# Substitutions in a minibinder against a TIGR00725 family protein

The starting design is a 78-residue minibinder that lays its first helix across a largely hydrophobic face of an archaeal TIGR00725 family protein. All structures and binding outcomes here are computed predictions, not measurements.

Target: MPARVISVIGGSDSSASNLELAERVGAEIAKRGVILCCGGLGGVMEAACRGAKNEGGQTLGILPTDTKEHANEFVDIAIPTGLGYARNFLVAKTGDAVIAIDGSAGTLSEMAIAWFSNKPVISLVSSGGWAAKLAGERIDERRVDSVYGASTPEEAVEMVFQAMNWK

Starting design: MNYMSDFSLEDQAKFVVTVYIMALKAGDEDFDSVEFFSEMGLDLNEEVFDAAKDVLKEYYPSIKDEDLKKTLKEIFGV

Predicted starting complex, target first:
């Protein structure tokens, strides 16, 4: 069985309060023994990786560049894809579920890929960006669920556990 | 640098349709689909657009919001 993975997606430039939310998401993922995946760059991605590392977790960064040197300092395994924005397919599909915080075009792309790939999508409701815009939305009726809106980082990770039926 | 075409036509089409639905659901009046897909490295050519029409037709039973459905029909010409 592959290891459990949660992808954290969000803005590369975000508010201090969103970075605190991201750090807490990363910490909770690590506390639950799950691997954190992200795009490996700054902002929400870096804050989430930092939170995971502070709790002894493992982090995987899937970078758009063809070298590792742009990876944030908290990435354990950096994958230099050279795919630019197309690497977002890998970020979204590697996670068993996706947690979104704030975000712009890249975050929307990852939320869409996760949705059509039948993966749980959880948004931090108060974080702004595409995460906030889509929180609670039922994108289409092929799935029985919606983009879940979480009030706290700990709740977001718990929603993943419930959606994945993880113990 | 824009390797989206290396993914299956089906995935490209699903991506296009899902992004449109999400943007419309969010009520984002400033969403520029041409700019968005270009930035993402997706060439929304005739082949991808036709595949997106087919994906949308498959999704129709799953779309209960009649205003959304009408708008999607207008966008994709279906």

From that helix, the binder's Phe15 reaches the target's Phe89, Ile113 and Phe116, while Met22 settles among Leu108, Met111, Ala112, Trp115, Leu134 and Ile139. The binder's N-terminal loop and second helix cover the region around target Tyr85, and its Tyr59 and Ser62 meet the target loop bearing Glu141 and Arg142.

Each round modifies the reference, the best design so far. Residues numbered up to 78 are the binder's, and all higher numbers are the target's.

## Round 1: K25V + E39V + S62E

The modelled interaction gets weaker. Each position gives up a hydrogen bond to the target: 25 to the Arg138 backbone, 39 to Tyr85, and 62 to the Glu141 backbone. Valine has no polar side-chain group to offer, and Glu62 puts one acid beside another.

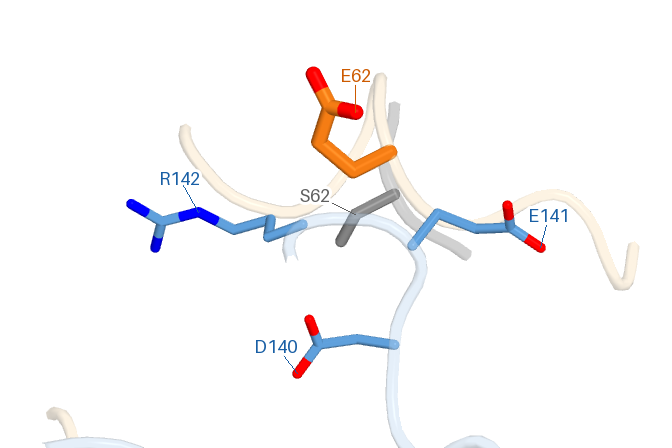
S62E near target Asp140, Glu141 and Arg142, with the old side chain gray, the new one orange and target residues blue. Here and below, any dashes link polar atoms that lie close in one sampled model; the description keeps to bonds found in a majority of the models.

## Round 2: F7L + K14Q + Y59K

The calculation finds little difference, and the reference stays. The smaller Leu7 keeps target Phe89 but loses Ala86. Gln14 gains a hydrogen bond to Arg142 as position 59 loses one, so these changes may offset each other.

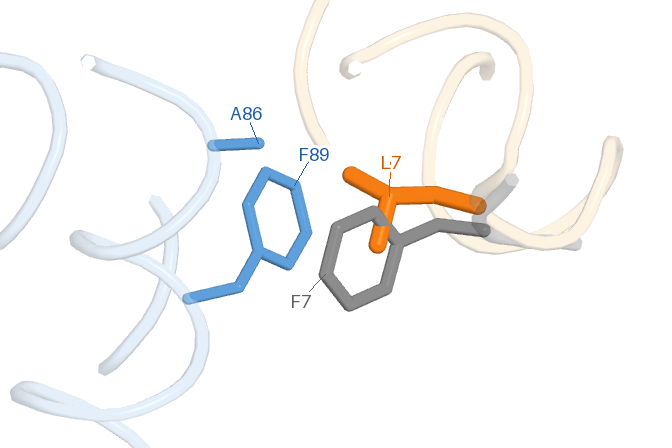
F7L beside target Ala86 and Phe89.

## Round 3: A26L + F36M + M40F

This design is predicted to bind far worse. Leu26 reaches more of the target, and Phe40 trades Ala105 for Asn88 and Ser109, while Met36 loses Ser109. Both Thr18 and Met22 lose target Trp115, suggesting that the added bulk displaces the first helix.

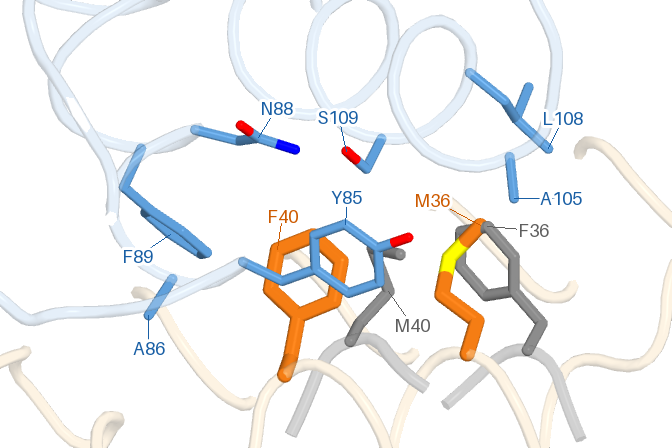
M40F and F36M near target Tyr85, Asn88, Ala105, Leu108 and Ser109.

## Round 4: M22L + K25R + S62D

The calculation strongly disfavors the combination. Leucine, branched and shorter than methionine, misses target Met111 and Trp115. Arg25 keeps the bond to the Arg138 backbone but leaves Ile139, and Asp62 preserves serine's contacts. A less well filled pocket is a plausible cause.

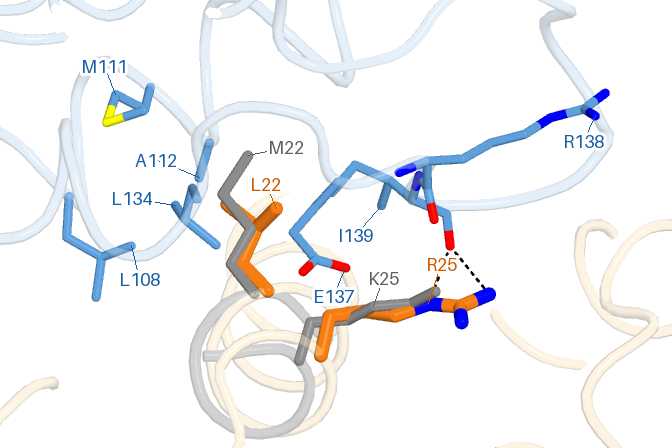
M22L and K25R with target Leu108, Met111, Leu134, Arg138 and Ile139.

## Round 5: K25R + A26L + Y59R

By the score, the result is far inferior. Arg25 adds a hydrogen bond to the target backbone, and Arg59 forms a salt bridge with Asp140, though close to the positive Arg142. With the larger Leu26 against Trp130 and Lys133, binder Phe31 loses its packing and Asp28 its salt bridge, which may reflect crowding.

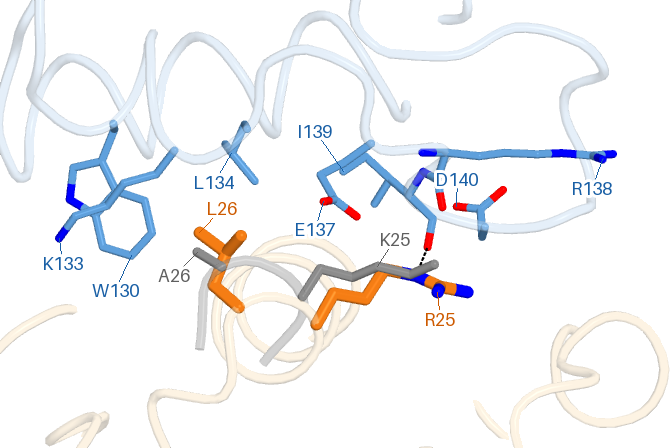
K25R and A26L by target Trp130, Lys133, Arg138 and Ile139.

## Round 6: Y3L + F7L + T18L

These substitutions are expected to hurt badly. Leu3 adds target Ala86 as Leu7 loses it, and Leu18 shifts from Ala112 to Phe116. Binder Asp11 also loses its salt bridge to Lys93. Since F7L was tolerated in round 2, an oversized side chain at 18 is one suspect.

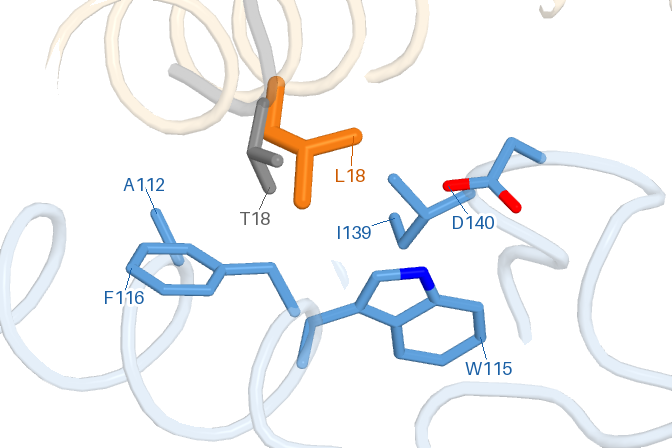
T18L near target Ala112, Trp115 and Phe116.

## Round 7: F7Y + K14I + M40L

The modelled interaction becomes much weaker. Tyr7 loses target Ala86, Ile14 stays on Phe116, and Leu40 swaps Ala105 for Ser109. These changes look modest, but the salt bridges from binder Asp11 to Lys93 and Asp28 to Lys133 both disappear, hinting at a broader shift.

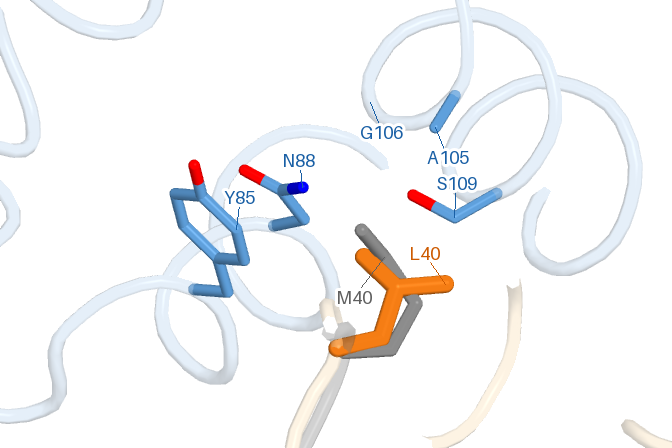
M40L among target Tyr85, Ala105 and Ser109.

## Round 8: M22S + F36V + E39V

Predicted binding is far worse. Small, polar Ser22 touches only Leu134 in the target pocket that methionine filled. Val36 falls short of Leu108 and Ser109, and Val39 cannot hydrogen-bond to Tyr85. Stripping away so much hydrophobic packing probably explains the drop.

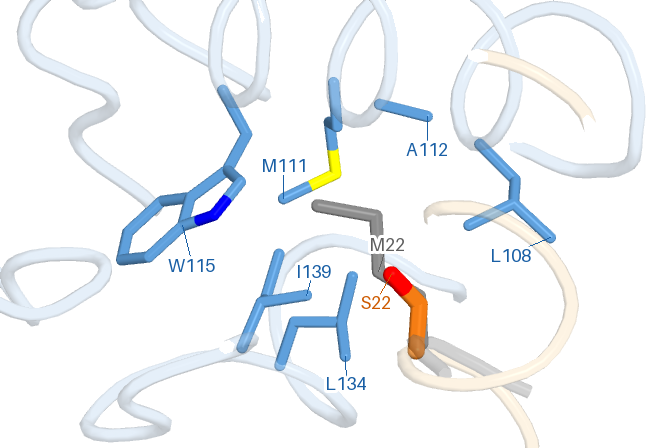
M22S facing target Leu108, Met111, Trp115, Leu134 and Ile139.

## Round 9: D6I + Y59M + S62K

The calculation favors this set, and all three substitutions enter the reference. Asp6 had no stable partner, whereas Ile6 rests on target Leu83, a good hydrophobic match. Met59 lies along Asp140 and Arg142, and Thr18 takes over tyrosine's hydrogen bond to Arg142. Lys62 only grazes Glu141 and Glu39 leaves Tyr85, so the new packing may outweigh some lost polar contacts.

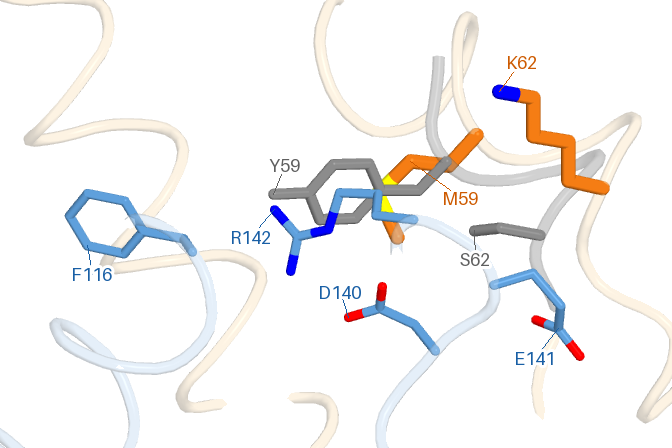
Y59M and S62K beside target Asp140, Glu141 and Arg142.

## Round 10: F7L + F15L + F31Y

Against the new reference, this design is predicted to bind worse. Leu15 keeps target Phe89 and Ser109 but loses Ala112, Ile113 and Phe116, suggesting that the site needs a ring's breadth. Leu7 again misses Ala86, and the more polar Tyr31 lets go of Leu108.

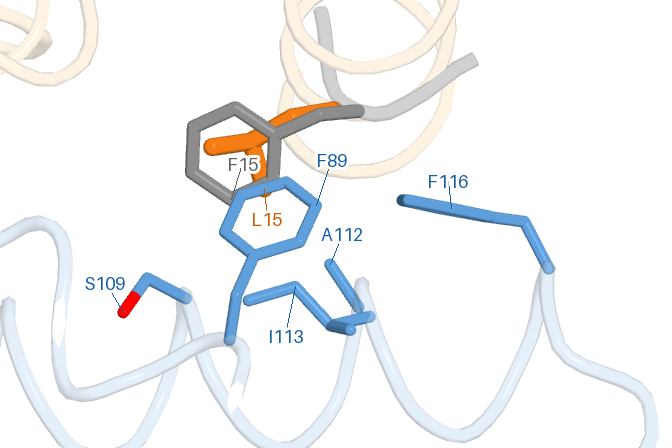
F15L with target Phe89, Ser109, Ala112, Ile113 and Phe116.

## Round 11: M22F + A26T + K64Y

The variant is inferior by the score. Phe22 retains all of methionine's partners, and Thr26 adds target Leu134. Tyr64 loses a backbone hydrogen bond to Glu141, and Thr18 loses its bond to Arg142. A rigid ring may fit the pocket less comfortably, but the contacts do not settle this.

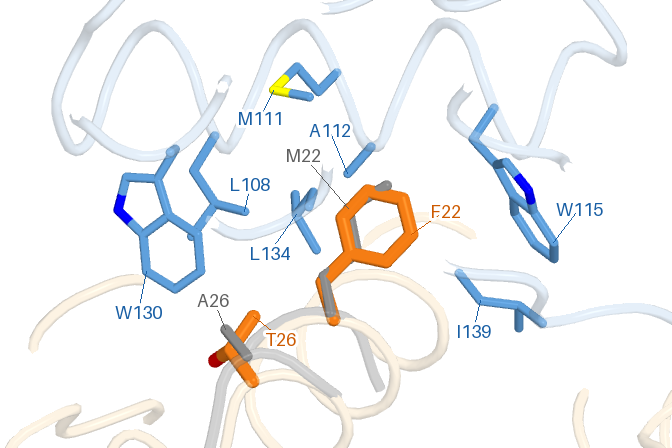
M22F and A26T near target Leu108, Trp115, Trp130 and Leu134.

## Round 12: K14M + K25E + M59F

The modelled interaction is essentially unchanged, so nothing is carried forward. Met14 and Phe59 keep their predecessors' packing. Glu25 loses the bond to the target's Arg138 backbone and approaches the like-charged Glu137, yet touches Ile139. That hydrogen bond seems dispensable in this setting.

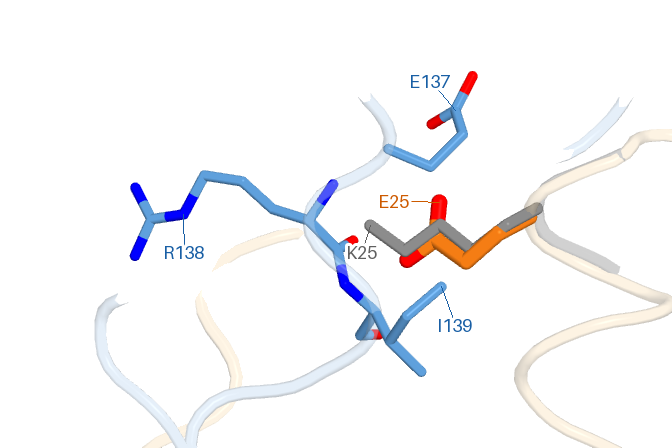
K25E beside target Glu137, Arg138 and Ile139.

## Round 13: M4F + S38D + K62D

This combination is expected to help, and it becomes the reference. Phe4 keeps target Ala86 and Phe89 and adds Tyr85, placing a ring between aromatic partners. Binder Phe7 gains Leu90 and Val19 gains Leu108, although Phe15 loses Ala112. Neither new aspartate holds a lasting contact, so Phe4 is the likeliest contributor, though it is not tested alone.

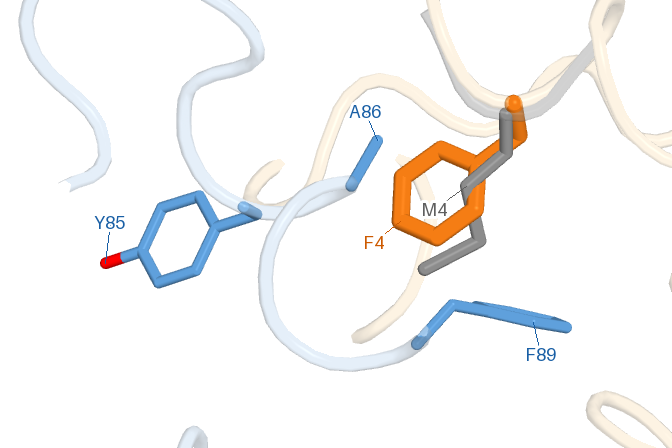
M4F against target Tyr85, Ala86 and Phe89.

## Round 14: F7Y + D11F + K25D

The calculation disfavors these changes. Tyr7 hydrogen-bonds to the target's Ala86 backbone but loses Leu90. Phe11 sacrifices the Lys93 salt bridge while only brushing Phe89 and Phe116, and Asp25 no longer bonds to the Arg138 backbone. Trading a charge pair for a loosely seated ring looks costly.

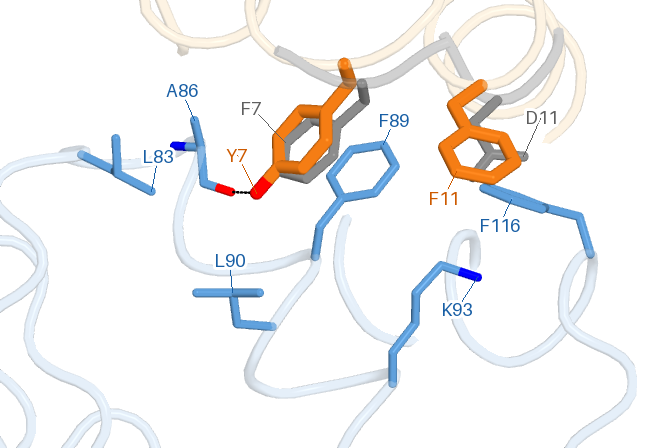
F7Y and D11F near target Ala86, Phe89, Leu90, Lys93 and Phe116.

## Round 15: M22L + K25R + M59Y

The modelled interaction weakens sharply. Leu22 again misses target Met111 and Trp115, while Arg25 keeps its bond to the Arg138 backbone. Tyr59 loses Asp140 and the backbone bond to Glu141. The result echoes round 4, but M22L never appears without K25R, so their effects cannot be separated.

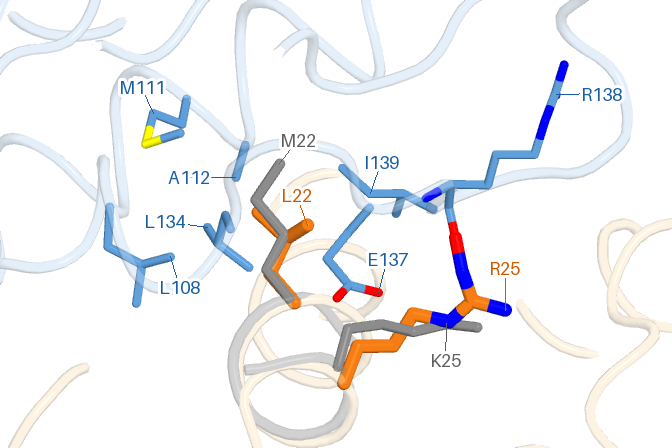
M22L and K25R among target Leu108, Met111, Leu134, Arg138 and Ile139.

## The final design

The best design comes from round 13 and differs from the start by M4F + D6I + S38D + Y59M + S62D. It is predicted to bind far better than the starting design, with a confidently modelled interface.

Final design: MNYFSIFSLEDQAKFVVTVYIMALKAGDEDFDSVEFFDEMGLDLNEEVFDAAKDVLKEMYPDIKDEDLKKTLKEIFGV

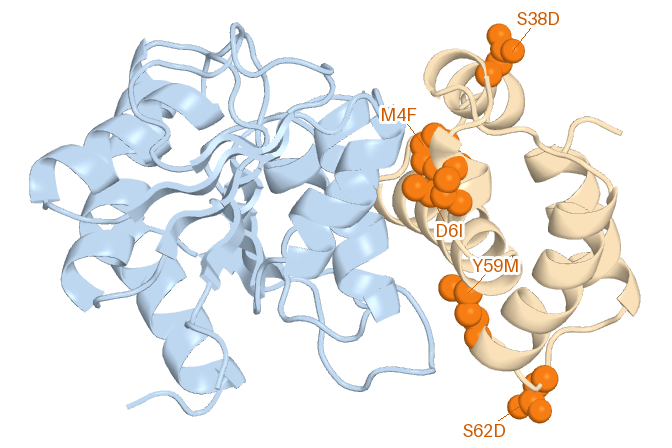
The whole final complex, with the target pale blue, the binder pale orange and side chains that differ from the start as orange spheres.

## What this target wants from a binder

Because substitutions always come in groups, preferences at single positions are inferences. The predictions favor a hydrophobic core built on the binder's first helix: flexible Met22 in the pocket reaching target Met111 and Trp115, broad Phe15 against Phe89 and Phe116, and small side chains at 18 and 26. Phe31, Phe36 and Met40 are best kept to cover the target from Tyr85 to Leu108.

The favored designs extend this packing at the N-terminus, with Phe4 on target Tyr85 and Phe89, Ile6 on Leu83, and Phe7 near Ala86. They keep an acid at 11 for Lys93, lysine at 25 beside the Arg138 backbone, and methionine at 59 along Asp140 and Arg142, where phenylalanine also seems tolerated.

The calculations argue against replacing Met22, shrinking Phe15, enlarging 18 or 26, placing arginine at 25, or breaking the Asp11 salt bridge.